A minibinder against an Actinomycetes Post-SET domain-containing protein

A phenylalanine at the end of a long helix is the most distinctive residue of this target site, and several hydrophobic side chains of the starting 71-residue minibinder gather around it. The target is a Post-SET domain-containing protein from an Actinomycetes bacterium, and the sequence may represent a single domain. All structures and binding outcomes here are computed predictions, and none has been tested experimentally.

Target sequence: MDAERERRIGLNESVLREVNERIEQAADSFGLGDQPLNLVCECGDPTCVAQITMTPSEYESLRAEPTHFAVAPGHEIADVEQVVERRKGYDVIRKHEGDPAGIARETDPRG

Starting binder sequence: NSEEEGLSEEERELRELIEEMKKRIMRSIRSLERKAVEKMGMSEKEAEALVADLKEFVENMEFPIKVDELQ

A model of the two together, with the target as the first chain:
């Protein structure tokens, strides 16, 4: 695995996390409560077009760990991350320790 | 040669990919806009105004994809 590619994967995931963060914040400001949200898949594949669905409560649980991302089922990139939970409609992945996790922590929108 | 006319095929593919990513994100934003109308009783104009900043954020965000990552 090329270190440059690992970095690009992590940065792409962080961009998509930032988008989802803004979507969830907007939903909260609208007073939508715990209505399911249509979010973007946070995988590192720049050609991904998948949507994922989760409630704000599920999203908040996801963001409690800065190395965790939500992806459409089967969209994990095994070189840099592993699935730690499978749910209906999305998987939770955790970045491998090292550069992948480091990028995730450095770009944490809540840290 | 001009900067725009000198773009390689890979650079054009990158631009198209970024536009597709923006379209994907816009679908999620439109879904949120629709929920504001349907669940909170906002007018379509009010809901559009509330997501306008989010749309602008997406239009101006930098995507960390390089030409050599396309293939």
């Amino acid at each position: 695995m090329d270190a440059e590619r690992e970095r690009r994967i992590g940065l792409n995931e962080s961009v998509l996390r930032e988008v989802n963060e803004r979507i969830e914040q907007a939903a909260d400001s609208f007073g939508l409560g715990d209505q399911p949200l249509n979010l973007v898949c946070e995988c590192g594949d720049p050609t991904c077009v998948a949507q994922i669905t989760m409630t704000p409560s599920e999203y908040e649980s996801l963001r409690a760990e800065p190395t965790h991302f939500a992806v459409a089922p089967g969209h994990e990139i095994a070189d840099v991350e592993q699935v730690v939970e499978r749910r209906k409609g999305y998987d939770v992945i955790r970045k491998h320790e090292g550069d992948p996790a480091g990028i995730a922590r450095e770009t944490d929108p809540r840290g | 040669n001009s900067e725009e006319e000198g773009l390689s095929e890979e650079e054009r593919e990158l631009r198209e990919l970024i536009e597709e990513m923006k379209k994907r994100i816009m679908r999620s934003i439109r879904s949120l806009e629709r929920k504001a109308v349907e669940k909170m009783g906002m007018s379509e104009k009010e809901a559009e105004a509330l997501v306008a900043d989010l749309k602008e954020f997406v239009e101006n965000m930098e995507f960390p994809i390089k030409v050599d990552e396309l293939q």

Each trial modifies the reference, meaning the best design so far, and is compared with it. Residues of the target are labelled as such, and all others belong to the binder.

Trial 1 makes F57N in the second helix, where the phenylalanine rests against target E18 and R22. The variant scores below the starting design. It cannot be placed confidently on the target, perhaps because a small polar amide cannot replace a ring lying along the aliphatic parts of those side chains.

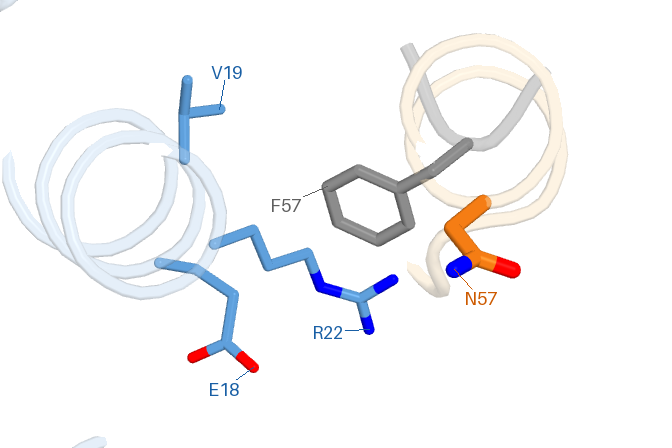
F57N beside target E18, V19 and R22, with the old side chain in gray, the new one in orange and target residues in blue. Only one of the repeated predictions is pictured each time, with dashes for its possible hydrogen bonds; the discussion ignores those that don't recur across predictions.

Trial 2 introduces L17M in the first helix, replacing a leucine that contacts target P46. Predicted binding is reduced. No reliable binding mode emerges, and the leucine's limited contact does not explain this sensitivity to a conservative change.

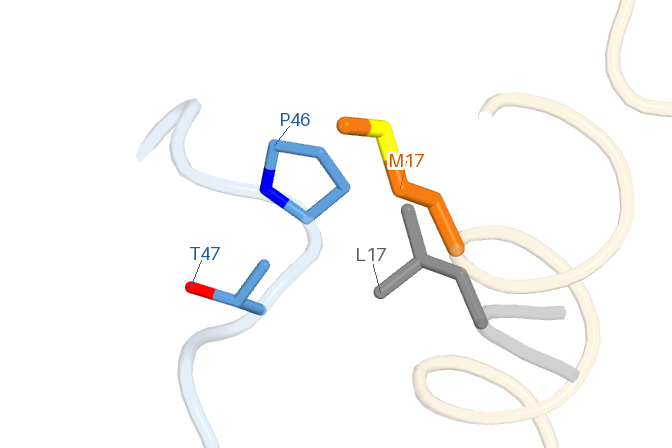
L17M near target P46 and T47.

Trial 3 tests R24Q in the first helix. The arginine lies against target L16, C48 and V49 and hydrogen bonds to the backbone of target C48. The variant ranks far higher and becomes the reference. Q24 only grazes target V49 and Q51, but the binder shifts: I18 replaces L17 on target P46, A47 reaches target F30, and L50 meets target S29. Removing the long arginine may let both helices settle more favorably.

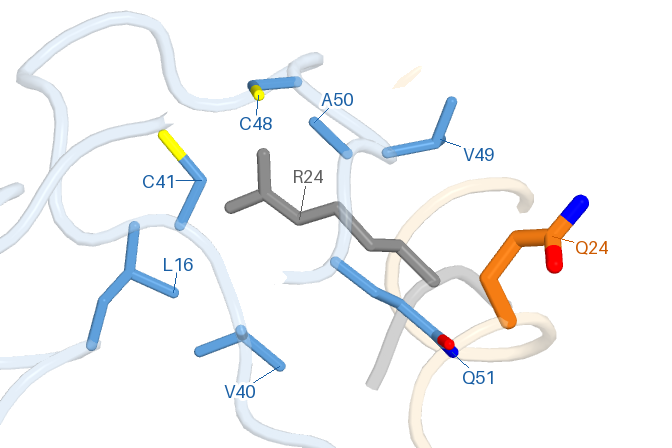
R24Q with target L16, V40, C48, V49 and Q51 among the surrounding residues.

Trial 4 places F63E in the C-terminal loop, where the ring contacts target N12, V15, L16 and P46. Predicted binding is much weaker. The glutamate finds no stable partner and the binder moves, probably because this largely nonpolar patch accommodates a ring far better than a carboxylate.

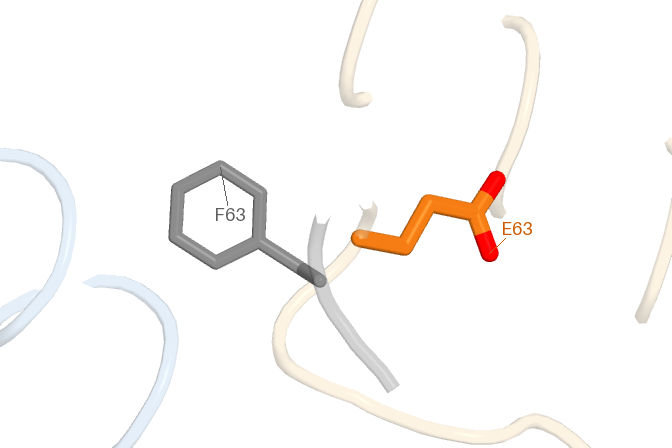
F63E, with the earlier binder superimposed on the new pose and no target residue near enough to draw.

Trial 5 changes the next loop residue with P64V, replacing a proline that touches target R8 and L11. The substitution is predicted to be beneficial and is carried forward. Valine keeps those contacts and adds a backbone hydrogen bond to target N12, while K35 gains contact with target L32. Unlike proline, valine has a backbone NH to donate, which plausibly accounts for the gain.

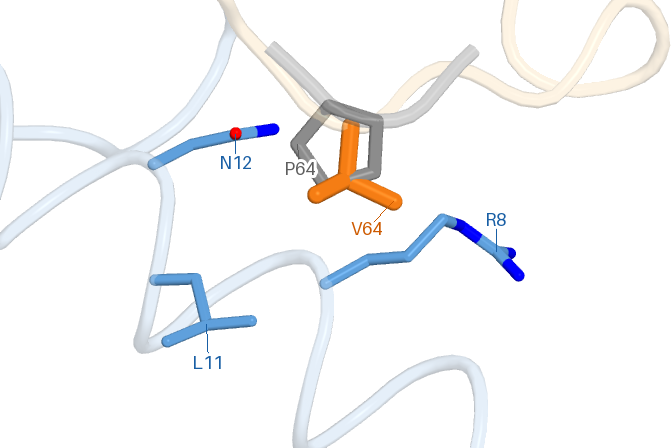
P64V alongside target R8, L11 and N12.

Trial 6 makes F57W, at a phenylalanine that now lies on target E18, V19 and R22. The variant scores far below the reference. Tryptophan touches the same residues, but the binder shifts, separating I18 from target P46 and K35 from target L32. The larger ring seems to fit only by disturbing the wider interface.

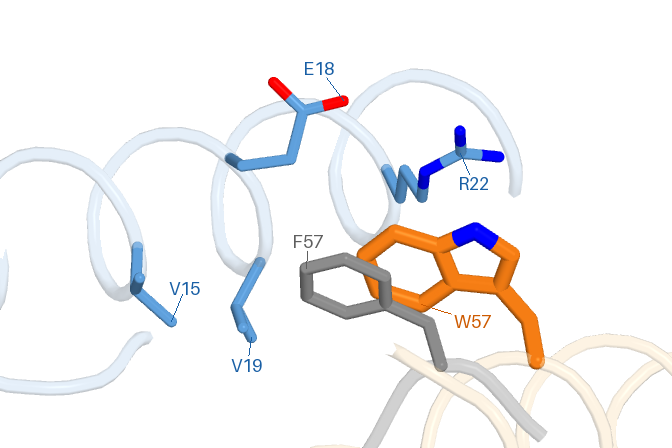
F57W with target V15, E18, V19 and R22.

Trial 7 introduces E69D at a loop glutamate with no persistent target contact. Predicted binding is essentially unchanged, and the reference stands. The aspartate forms salt bridges with target R5 and R8, which may barely repay the cost of desolvating the charges and ordering the tail.

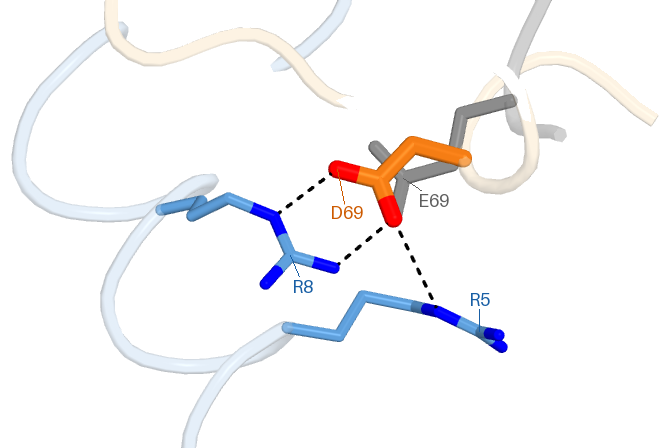
E69D near target R5 and R8.

Trial 8 combines I18Y with F57N. I18, in the first helix, contacts target P46, while F57 covers target E18, V19 and R22. The pair ranks far lower. No dependable pose is obtained, as with F57N in trial 1, so loss of the ring is a likely contributor, although the effect of I18Y is not isolated.

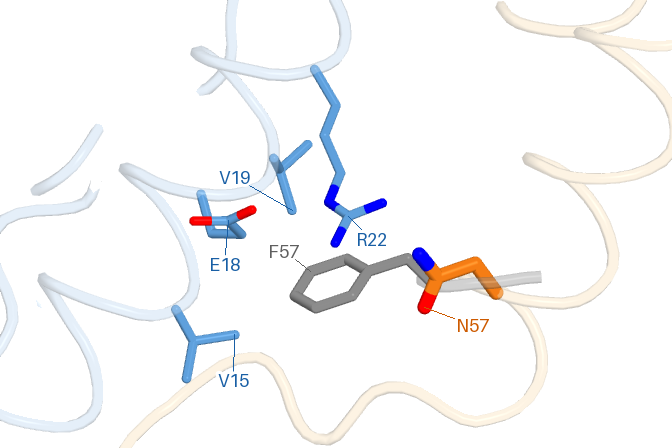
F57N, with the variant superimposed on the earlier design's pose beside target V15, E18, V19 and R22.

Trial 9 makes M40K at the end of the first helix, where methionine leans on target G31 and L32. The substitution is predicted to be neutral and is not kept. Lysine preserves these contacts and hydrogen bonds to the backbone of target G31, suggesting that its aliphatic stem can stand in for methionine.

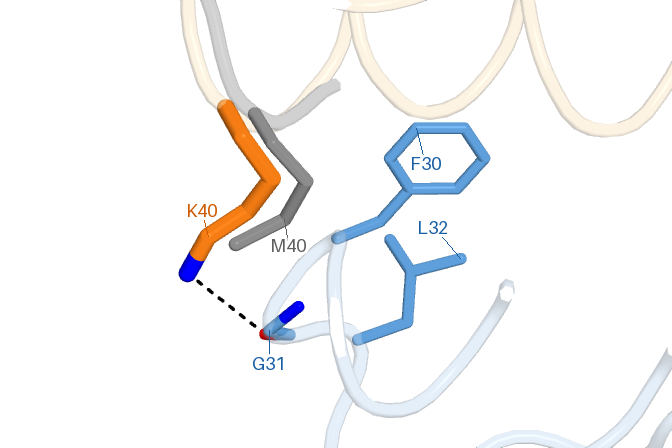
M40K next to target F30, G31 and L32.

Trial 10 pairs M21K in the first helix with I65W in the C-terminal loop. M21 contacts target V49, and I65 only brushes target R8 and P46. Predicted binding is improved, and both substitutions enter the reference. K21 hydrogen bonds to the backbone of target D45 and C48 and rests on target P46. W65 spreads over target N12, G44, D45 and P46 and hydrogen bonds to the backbone of target G44. Both side chains offer donors suited to a loop's exposed carbonyls, so either or both may be responsible.

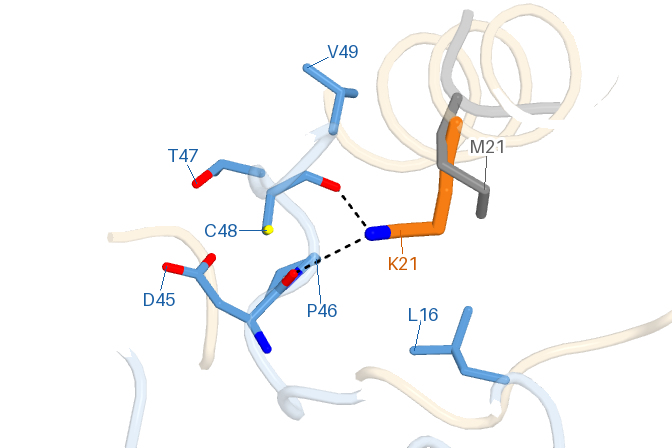
M21K beside target L16 and the target loop from D45 to V49.

Trial 11 tests K23R at a first-helix position that makes no lasting contact with the target. The variant scores about level with the reference and is set aside. Arginine also stays out of the interface and keeps the same charge, which probably explains the result.

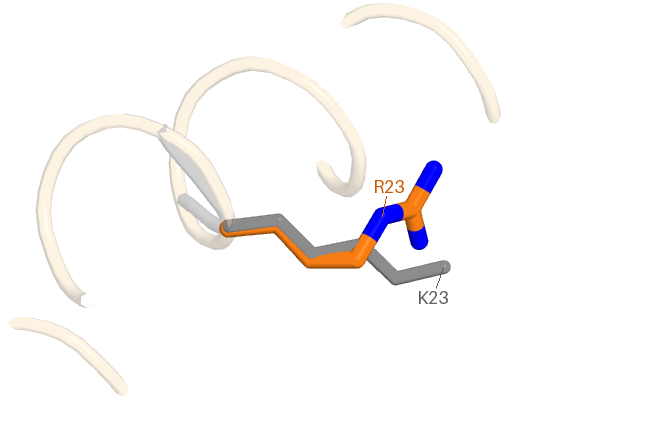
K23R, with no target residue close enough to be shown.

Trial 12 introduces K66A, replacing a loop lysine that lies against target R8. The substitution is predicted to be deleterious. Alanine scarcely reaches that arginine, and hydrogen bonds from K21 to target D45 and from K39 to target Q35 disappear. Despite the like charges, the lysine's long chain may provide useful packing.

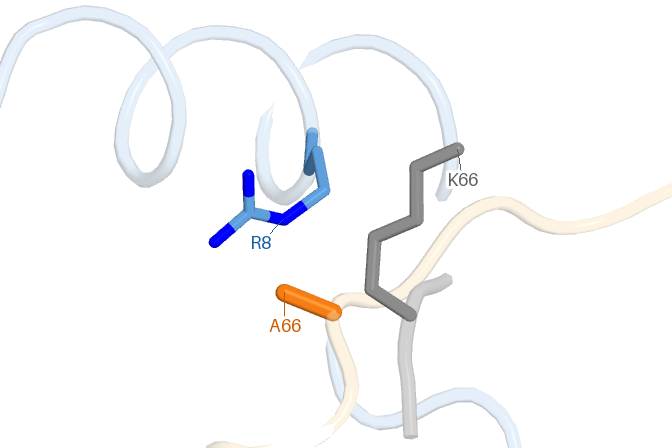
K66A near target R8.

Trial 13 combines L50E and E69D. L50, in the second helix, contacts target F30, and E69 now forms a salt bridge with target R8. The variant ranks about the same, and neither change is retained. E50 still touches target F30 and hydrogen bonds to target S29, while D69 pairs with target R5 and R8. Losses elsewhere, including contact between I25 and target V19, may offset these polar additions.

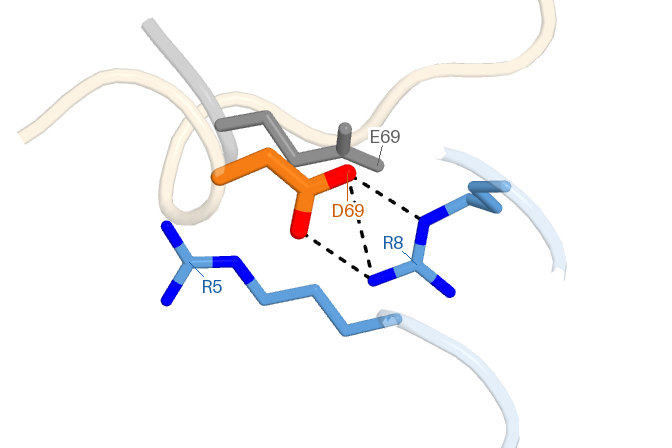
E69D with target R5 and R8.

Trial 14 makes Q71K at the C-terminal residue, which has no consistent partner on the target. Predicted binding is about the same, so the reference is kept. Lysine finds no partner either, as might be expected of a free chain end.

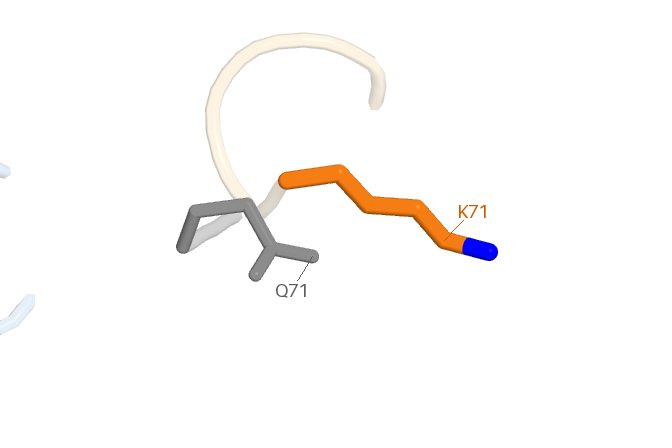
Q71K, with no target residue within drawing range.

Trial 15 brings together A47L and L50E, at second-helix positions that both touch target F30. The variant scores below the reference. Both new side chains still meet that ring, and E50 hydrogen bonds to target S29, but I25 and M61 lose contact with target V19. Because L50E is tolerated in trial 13, crowding by L47 is a plausible cause, though A47L is not tested alone.

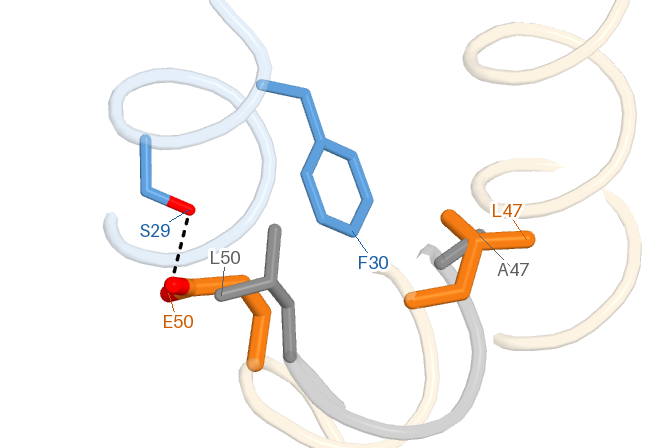
L50E and A47L beside target S29 and F30.

Trial 16 makes K21Q and K39Q in the first helix. K21 hydrogen bonds to the backbone of target D45 and C48 and touches target P46, while K39 hydrogen bonds to target Q35. Predicted binding is weaker. Q39 maintains its bond, whereas Q21 holds only target C48. A looser grip on the target loop may be responsible, although the two substitutions are not separated.

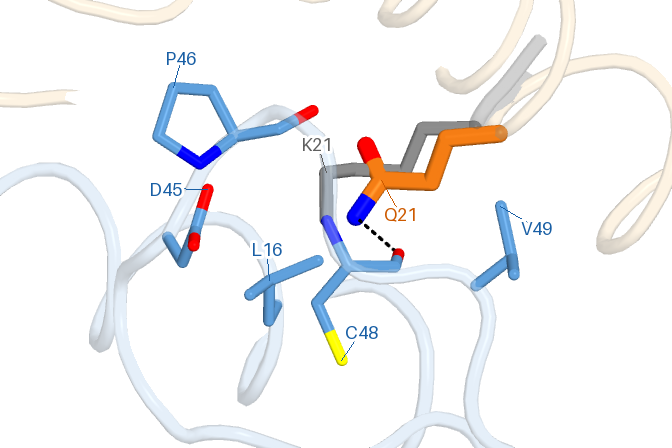
K21Q with target L16, D45, P46, C48 and V49.

Trial 17 combines L17I with F63W. L17 touches target T47, and F63 sits on target N12, V15 and L16. Predicted binding is greatly reduced. I17 contacts target P46 and T47, W63 no longer reaches target V15, and K21 loses its hold on target D45 and P46. The indole may fit its patch poorly, or the branched isoleucine may displace K21.

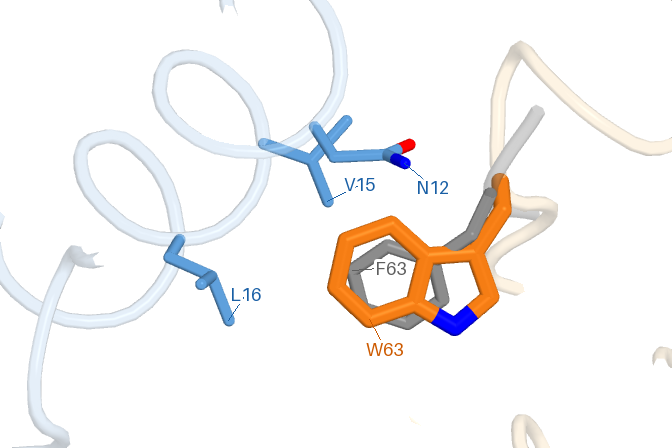
F63W beside target N12, V15 and L16.

The best design overall is that of trial 10, carrying M21K, R24Q, P64V and I65W. It ranks far higher than the starting design, and its interface is predicted with confidence.

Final binder sequence: NSEEEGLSEEERELRELIEEKKKQIMRSIRSLERKAVEKMGMSEKEAEALVADLKEFVENMEFVWKVDELQ

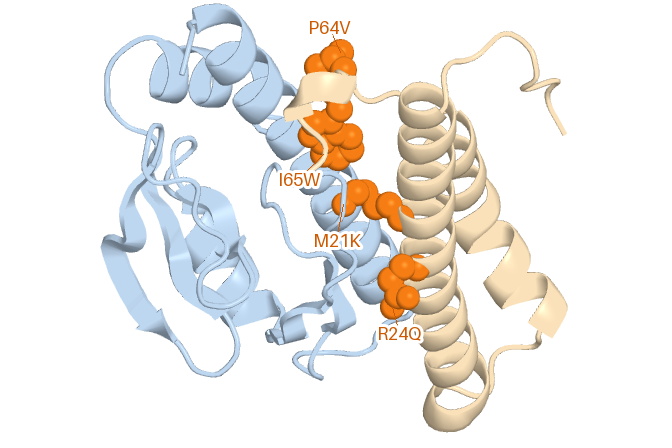
The final complex, with the target in pale blue, the binder in pale orange and side chains that differ from the start as orange spheres.

Against this target, the predictions favor a hydrophobic face running along the long target helix. L32, A36, M42, A47, L50 and V51 surround target F30, while I25, L54, F57, M61 and F63 cover target V15, L16, V19 and I23, although many of these binder positions are never varied. Phenylalanine is preferred at 57 and 63, where every variant carrying a polar residue or tryptophan ranks lower. The target loop from G44 to C48 is best served by lysine at 21 together with tryptophan at 65, which combine packing with hydrogen bonds to its backbone. Glutamine is strongly favored over arginine at 24, and valine, with its free backbone NH, is favored over proline at 64.

The predictions argue against methionine at 17, against trimming K66 to alanine, and against leucine at 47 combined with glutamate at 50. Extra polar contacts at 40 or 69, like changes at the non-contacting positions 23 and 71, bring no predicted gain in binding.